Student: What is the target, and where is its site?

Tutor: It is an HMA domain-containing protein from Campylobacter, possibly just one domain of it. The site spans two helices and an adjoining loop.

Student: Here is the target sequence: MKKFNLKNLDCANCAAQIEANVAKLDGVNSVSVNFLTTTMKIDFDENRRDEIIEKIKQVIKKLEPDTILEV

And the starting antibody Fv: VH: QVHLVQSGAEVKEPGSSVTVSCKASGGSFKLQHFSWVRQAPGQGLEWMGGILMFLGDATSAQRFQGRVTFTADESTTTVYMDLSSLRSDDTAVYYCAREGVSPSSDGSSTARFYLGSWGQGTLVTVSS VL: EIVMTQSPATLSLSSGERATLSCRASRSVGTNLAWYQQKPGQAPRLLIYDASKRATGFSARFAGSGSGTEFTLTISSLQSEDSAIYYCQQDYSPKKYTFGQGTKVEIK

Predicted starting complex, target first:
Amino acid sequence: MKKFNLKNLDCANCAAQIEANVAKLDGVNSVSVNFLTTTMKIDFDENRRDEIIEKIKQVIKKLEPDTILEV
Amino acid sequence: QVHLVQSGAEVKEPGSSVTVSCKASGGSFKLQHFSWVRQAPGQGLEWMGGILMFLGDATSAQRFQGRVTFTADESTTTVYMDLSSLRSDDTAVYYCAREGVSPSSDGSSTARFYLGSWGQGTLVTVSS
Amino acid sequence: EIVMTQSPATLSLSSGERATLSCRASRSVGTNLAWYQQKPGQAPRLLIYDASKRATGFSARFAGSGSGTEFTLTISSLQSEDSAIYYCQQDYSPKKYTFGQGTKVEIK
């Protein structure tokens, strides 16, 4: 389980949308996004780390352009 | 309103492959998830997998891994299912569905998914 | 895999009666539960999501309830157009959706 900060995450619905869409990415086994702590807890295939992190960033950019995944 | 229009019925020989297309129109969203669901004659619904259109990110149900491929063409808003090594028990109606997502009723960060819009279905018949 | 089990297999009732359809999950799915209506020769149609939220276009006669492992769909005054097969589906595992086997509702 990895933990990342989400800079500029500023609404609960935004957190829910990011969580929902990241949960569907291939290689992501589980994810939770906590709006109050602005963190993503995620379990993913470590052999595909760079690919999966890049896809997460693209999903966030589509949904919430000002929100930044701090890797 | 989202409309999903699928390609026409197909009759196939065992061992061949089929491609079913699903063109989406109306109600465009930036993040479009699609599912594929099949239904053998007289049987229930079976989820096959899904795809996120803009990334081409796809997941197949374990039962179909190695035989099914999902692809997308964002420029035509079309998703595709390719099923190979066909056998007679693959005879079914194949549906595409566009997924919706909703916040949970309790205000948590947990989201709910649903198959909100469905194509008309494509009958694929694999001769015995 | 989360197994969804529906009962009864067939529900035969008179017009105006209350229909009660059950769906059980093999493990807790919270409220990650949807219901679909499928009429003969048609694609399924979303009826209920989030266990109890009714989709646009369905009468308030349709009500979903439950959480965890036990869910119910109720049709409070059965109409002839409600004759269909109803499927429950869990979305707790968003890349491993599973459906129940269906309950056929028919009007005597």

How should I read the results?

Tutor: All structures and outcomes here are computed, not measured. Numbering runs sequentially along each chain, and each variant is compared with the current lead, initially the starting design.

Student: What happens with heavy-chain L55I, P103G and F113S?

Tutor: The modelled interface deteriorates. Heavy-chain I55 keeps target Q58 but loses K55, while G103, like the proline, only grazes the target. Heavy-chain S113 trades a ring lying against target A20 and K24 for a hydrogen bond to K24. Reduced packing may be the cost, though no mutation is isolated.

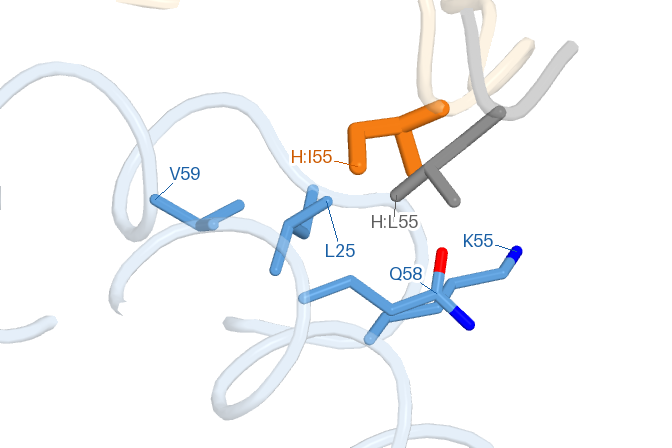
Heavy-chain L55I near target L25, K55, Q58 and V59, with the old side chain gray, the new one orange and target residues blue. Throughout, dashed lines are the polar contacts of just the one model drawn; a bond that most other predictions lack is treated as absent in the text.

Student: And heavy-chain K30H, L31E and F54V?

Tutor: A large predicted loss. Heavy-chain H30 lets go of target K62, and E31 abandons the leucine's contacts with target N21, K62 and L63. Heavy-chain V54 takes over that patch but leaves target Q58, and hydrogen bonds to target D26 disappear.

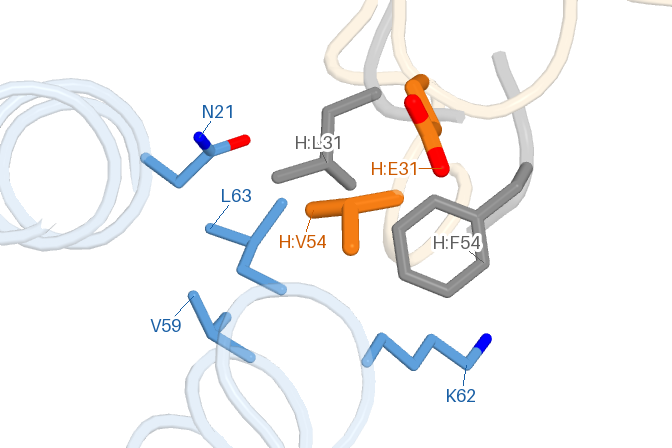
Heavy-chain F54V and L31E near target N21, V59, K62 and L63, with the old binder laid onto the new pose.

Student: What about heavy-chain D57E alone, in CDR-H2?

Tutor: It is predicted to be harmful. Glutamate keeps the contact with target L25, the hydrogen bond to the D26 backbone and the salt bridge with K55. However, the longer side chain brings its charge near target D26, and heavy-chain T59 loses its hydrogen bond there. Repulsion is a plausible cause.

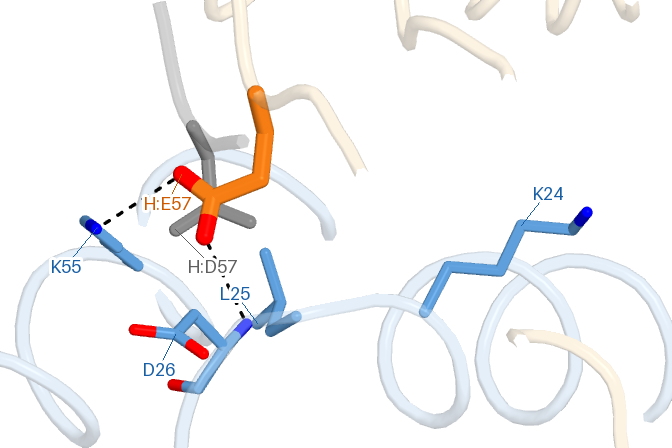
Heavy-chain D57E beside target K24, L25, D26 and K55.

Student: How does heavy-chain V101F fare, in CDR-H3?

Tutor: The modelled interface improves, making this the current lead. Valine only brushed target Q17, whereas phenylalanine rests against Q17 and A20. Alanine's small side chain probably leaves room on the helix for a broad ring.

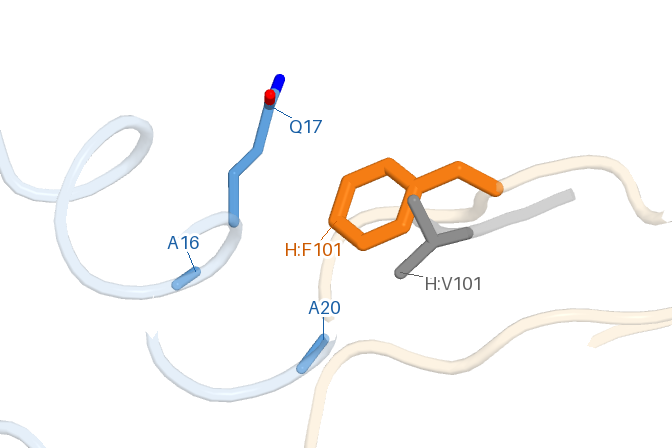
Heavy-chain V101F beside target A16, Q17 and A20.

Student: What do heavy-chain L31W, D57W and A58Y do?

Tutor: They are strongly disfavored by the calculation, and the pose shifts. Heavy-chain W31 keeps target L63 but exchanges N21 and K62 for Q17. Heavy-chain W57 still touches target L25, without aspartate's hydrogen bond or salt bridge, and Y58 finds no lasting partner. The added bulk apparently cannot replace those polar links.

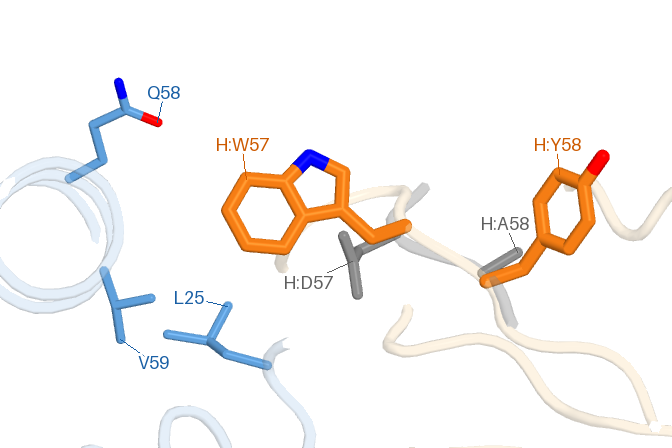
Heavy-chain D57W and A58Y near target L25, Q58 and V59, with the old binder laid onto the new pose.

Student: And heavy-chain L31D by itself, in CDR-H1?

Tutor: Expect a much weaker binder. Leucine nestled against target N21, K62 and L63, while aspartate merely skims Q17 and forms no salt bridge with K62. This patch seems to need nonpolar carbon, including against the lysine's long stem.

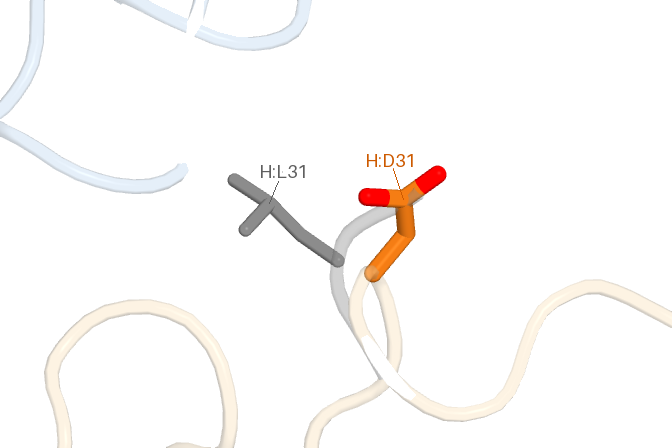
Heavy-chain L31D, with the old binder laid onto the new pose and no target residue close enough to draw.

Student: What follows from heavy-chain D57G?

Tutor: The modelled interface deteriorates sharply. Without a side chain, the links to target L25, D26 and K55 vanish. The pose shifts, and heavy-chain L31 slips off target K62 and L63. This lone mutation suggests that the aspartate helps hold the whole antibody in position.

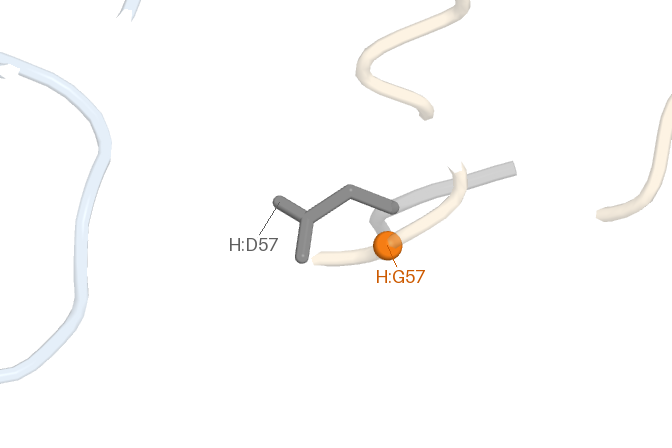
Heavy-chain D57G, with the old binder laid onto the new pose and no target residue within drawing range.

Student: How about heavy-chain D57S, F101Y and A111L?

Tutor: The predicted loss is large, and the pose moves. Heavy-chain L111 gains contact with target A16, E19 and A20, and Y101 covers A16 and A20 instead of Q17 and A20. But heavy-chain S57 retains none of aspartate's contacts. Given the glycine result, that is the likeliest culprit.

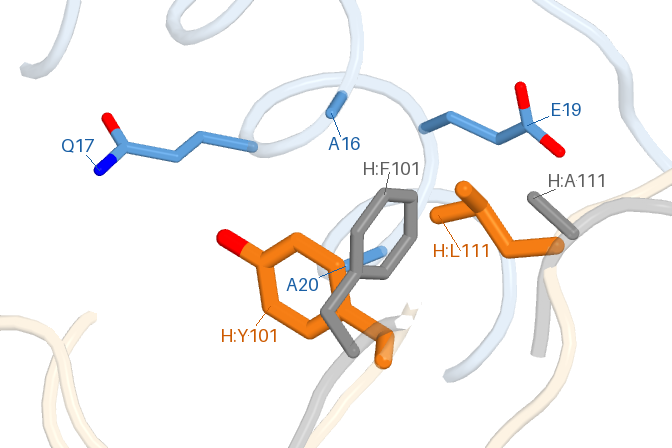
Heavy-chain F101Y and A111L near target A16, Q17, E19 and A20, with the old binder laid onto the new pose.

Student: What of heavy-chain K30R, T59I, T110I and F113I?

Tutor: Together they are predicted to be very harmful. Heavy-chain R30 leaves target K62, and I59 touches target D26 but lacks threonine's hydrogen-bonding hydroxyl. Heavy-chain I113 keeps target K24 and loses A20, while position 110 stays on the fringe of target E19. The blame cannot be divided.

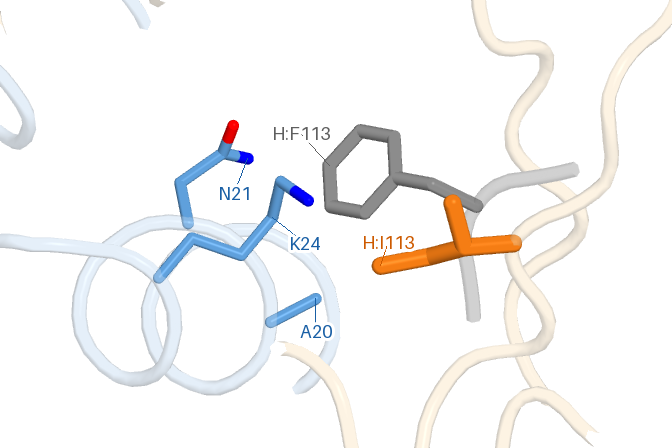
Heavy-chain F113I beside target A20, N21 and K24.

Student: And heavy-chain L52I, D57F and F113M?

Tutor: The calculation heavily disfavors them and yields no reliable placement, so new contacts cannot be read. Heavy-chain L52 had only grazed the target, but the variant removes D57's salt bridge to target K55 and the F113 ring over target A20 and K24. Either could matter.

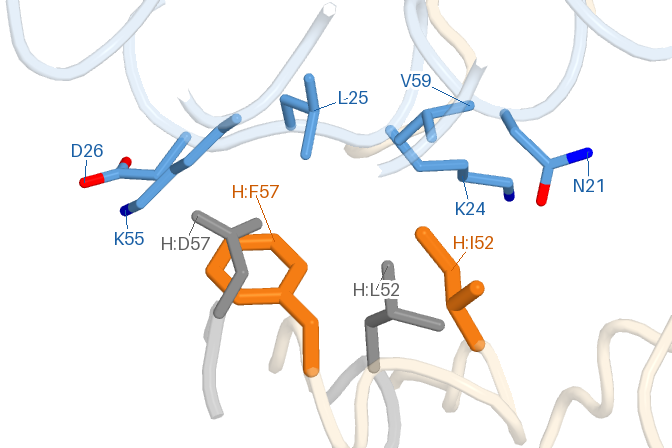
Heavy-chain D57F and L52I near target N21, K24, L25, D26, K55 and V59.

Student: What happens with heavy-chain L55R and F113Q plus light-chain K95Y?

Tutor: A far weaker binder is expected, with the pose too uncertain to interpret. In the current lead, light-chain K95 hydrogen-bonds to the backbone of target A23, L25 and V28, an arrangement tyrosine is unlikely to copy. Heavy-chain R55 might also repel target K55, and Q113 gives up the ring against target A20 and K24.

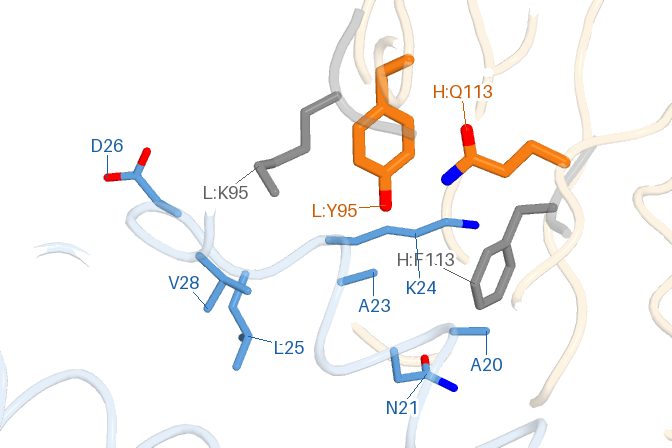
Light-chain K95Y and heavy-chain F113Q near target A20, N21, A23, K24, L25, D26 and V28.

Student: How do heavy-chain L31I, G107P, A111S and Y114V fare?

Tutor: They bring a predicted gain, and the current lead takes on all four. Heavy-chain I31 keeps target N21, K62 and L63 and adds V59, perhaps because its branching fits this nonpolar patch. Heavy-chain F54 also reaches target V59, and F101 reaches A16. Heavy-chain P107 and V114 make no stable target contact and S111 remains marginal, but they could shape CDR-H3, so isoleucine cannot take sole credit.

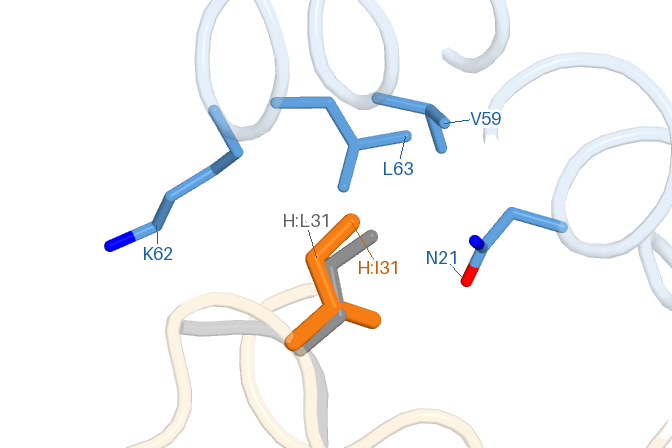
Heavy-chain L31I beside target N21, V59, K62 and L63.

Student: What about heavy-chain F54A, D57I and F101K with light-chain Y97R?

Tutor: That is a severe predicted loss, with no trustworthy pose. The heavy chain sheds its rings against both target helices and its salt bridge to target K55. Light-chain Y97 had hydrogen-bonded to target K24, which arginine might repel. These effects cannot be separated.

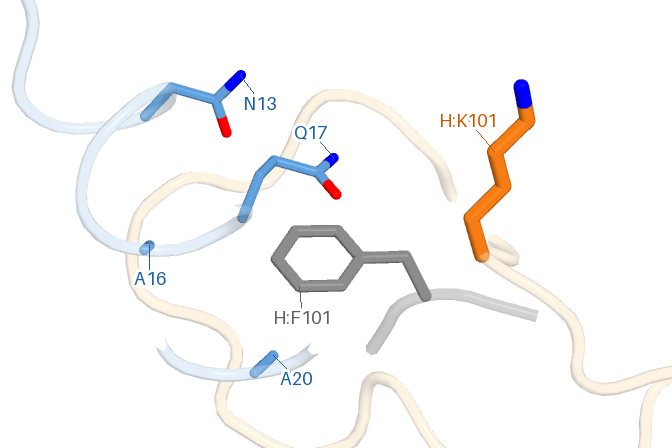
Heavy-chain F101K near target N13, A16, Q17 and A20, with the variant laid onto the earlier design's pose.

Student: And heavy-chain H33I, L52M and G56N?

Tutor: The calculation favors this variant, so it becomes the current lead. Heavy-chain L52 only skimmed target L25 and V59, whereas flexible M52 settles against both and N21. Heavy-chain I33 stays on target K24 but drops histidine's hydrogen bond to N21, which I31 also leaves. Heavy-chain N56 has no persistent target contact. Fuller nonpolar packing may outweigh the lost bond, though methionine is not tested alone.

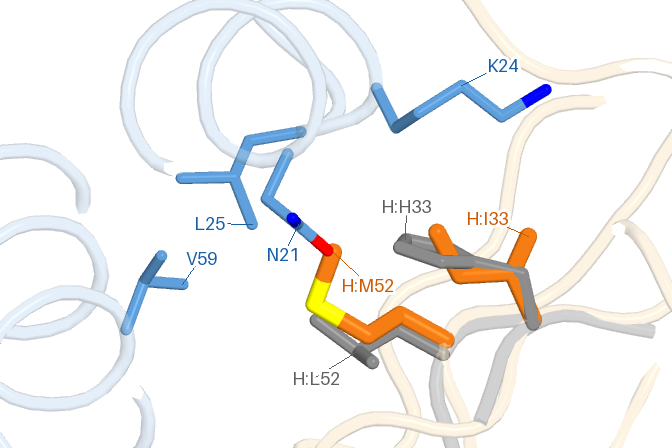
Heavy-chain L52M and H33I beside target N21, K24, L25 and V59.

Student: What comes of heavy-chain K30F, L55M and F113N with light-chain P94S?

Tutor: The modelled interface deteriorates greatly. Heavy-chain F30 loses lysine's hydrogen bond to the target L63 backbone and hardly meets K62, while N113 largely withdraws from target A20, N21 and K24. Heavy-chain M55 preserves leucine's contacts, and light-chain S94 swaps packing for a hydrogen bond at target A23. That points tentatively to heavy-chain positions 30 and 113.

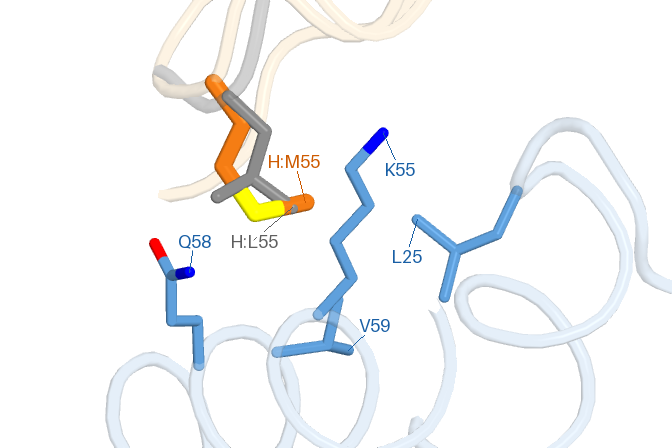
Heavy-chain L55M beside target L25, K55, Q58 and V59.

Student: What does heavy-chain F54I do alone, in CDR-H2?

Tutor: It is predicted to be highly harmful. The ring lay along target Q58, V59 and K62. Isoleucine leaves Q58 and adds N21, L63 and a backbone hydrogen bond to K62, while heavy-chain I31 loses target V59 and K62. Valine moved similarly, suggesting that smaller branched residues here pull the loop into a neighbor's space.

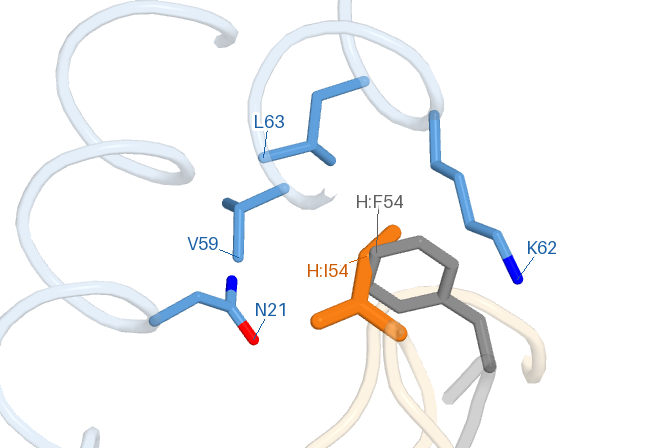
Heavy-chain F54I near target N21, V59, K62 and L63, with the old binder laid onto the new pose.

Student: How about heavy-chain F54P, L55D, A58F and F101L?

Tutor: They are strongly disfavored by the calculation, and the antibody adopts a different pose. Heavy-chain P54 and L101 lose their hold on the helices. Heavy-chain D55 leaves target K55 and Q58 for N34 and a salt bridge with K41, and F58 brushes target T37. These new contacts apparently cannot make up for the old site.

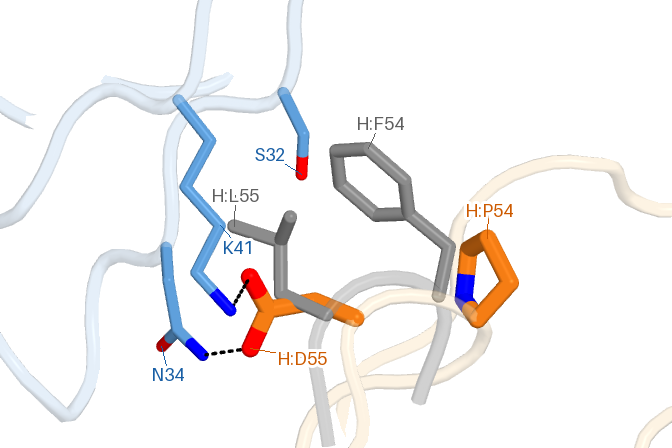
Heavy-chain L55D and F54P near target S32, N34 and K41, with the old binder laid onto the new pose.

Student: And heavy-chain I31Y?

Tutor: It is expected to be a weaker binder. Tyrosine keeps target L63 and picks up N21, but gives up V59 and K62, and heavy-chain M52 loses target V59 too. Like tryptophan earlier, the ring seems too bulky for this spot.

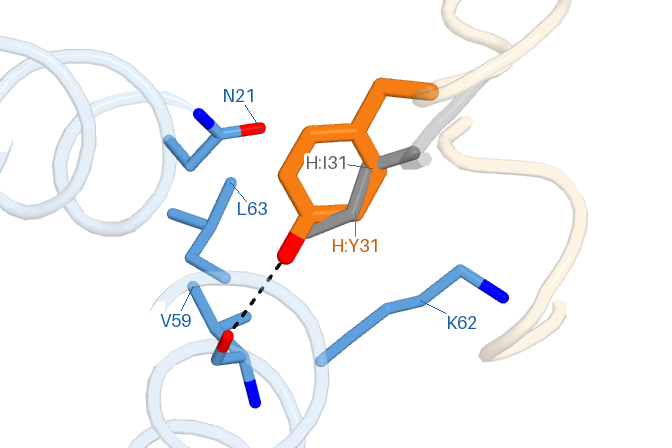
Heavy-chain I31Y beside target N21, V59, K62 and L63.

Student: Which design is best overall?

Tutor: The current lead, carrying heavy-chain L31I, H33I, L52M, G56N, V101F, G107P, A111S and Y114V. Its modelled interface is confident and far better than the starting one.

Its sequence is: VH: QVHLVQSGAEVKEPGSSVTVSCKASGGSFKIQIFSWVRQAPGQGLEWMGGIMMFLNDATSAQRFQGRVTFTADESTTTVYMDLSSLRSDDTAVYYCAREGFSPSSDPSSTSRFVLGSWGQGTLVTVSS VL: EIVMTQSPATLSLSSGERATLSCRASRSVGTNLAWYQQKPGQAPRLLIYDASKRATGFSARFAGSGSGTEFTLTISSLQSEDSAIYYCQQDYSPKKYTFGQGTKVEIK

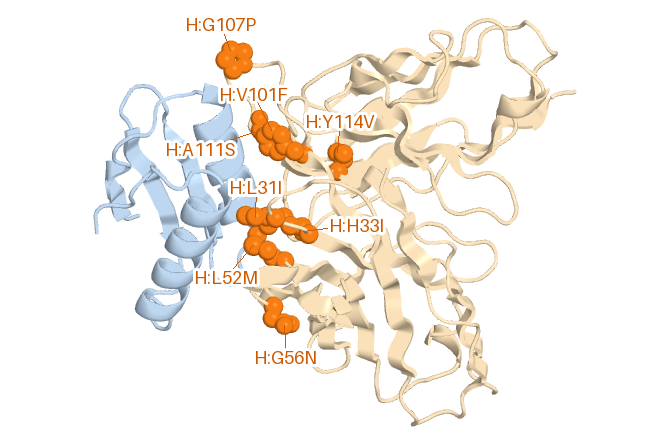
The whole final complex, with the target pale blue, the binder pale orange and side chains that differ from the start as orange spheres.

Student: So what does this target want from a binder?

Tutor: The predictions favor nonpolar cover on both helices, with precise polar links at the loop. Single mutations give the clearest evidence. Heavy-chain position 31 suits a medium aliphatic residue against target V59, K62 and L63. Phenylalanine is favored at heavy-chain 54, along target Q58 to K62, and at 101, over target A16, Q17 and A20. Heavy-chain 57 prefers aspartate, which links the target D26 backbone and K55.

Combined mutations give less certain support to heavy-chain M52 and I33 for nonpolar packing, and to retaining heavy-chain K30, L55, T59 and F113 and light-chain K95. Heavy-chain E99 and light-chain Y97 supply polar partners for target K24, though neither is changed alone.

The predictions argue against acids or large rings at heavy-chain 31, smaller side chains at 54, and lengthening or removing the aspartate at 57.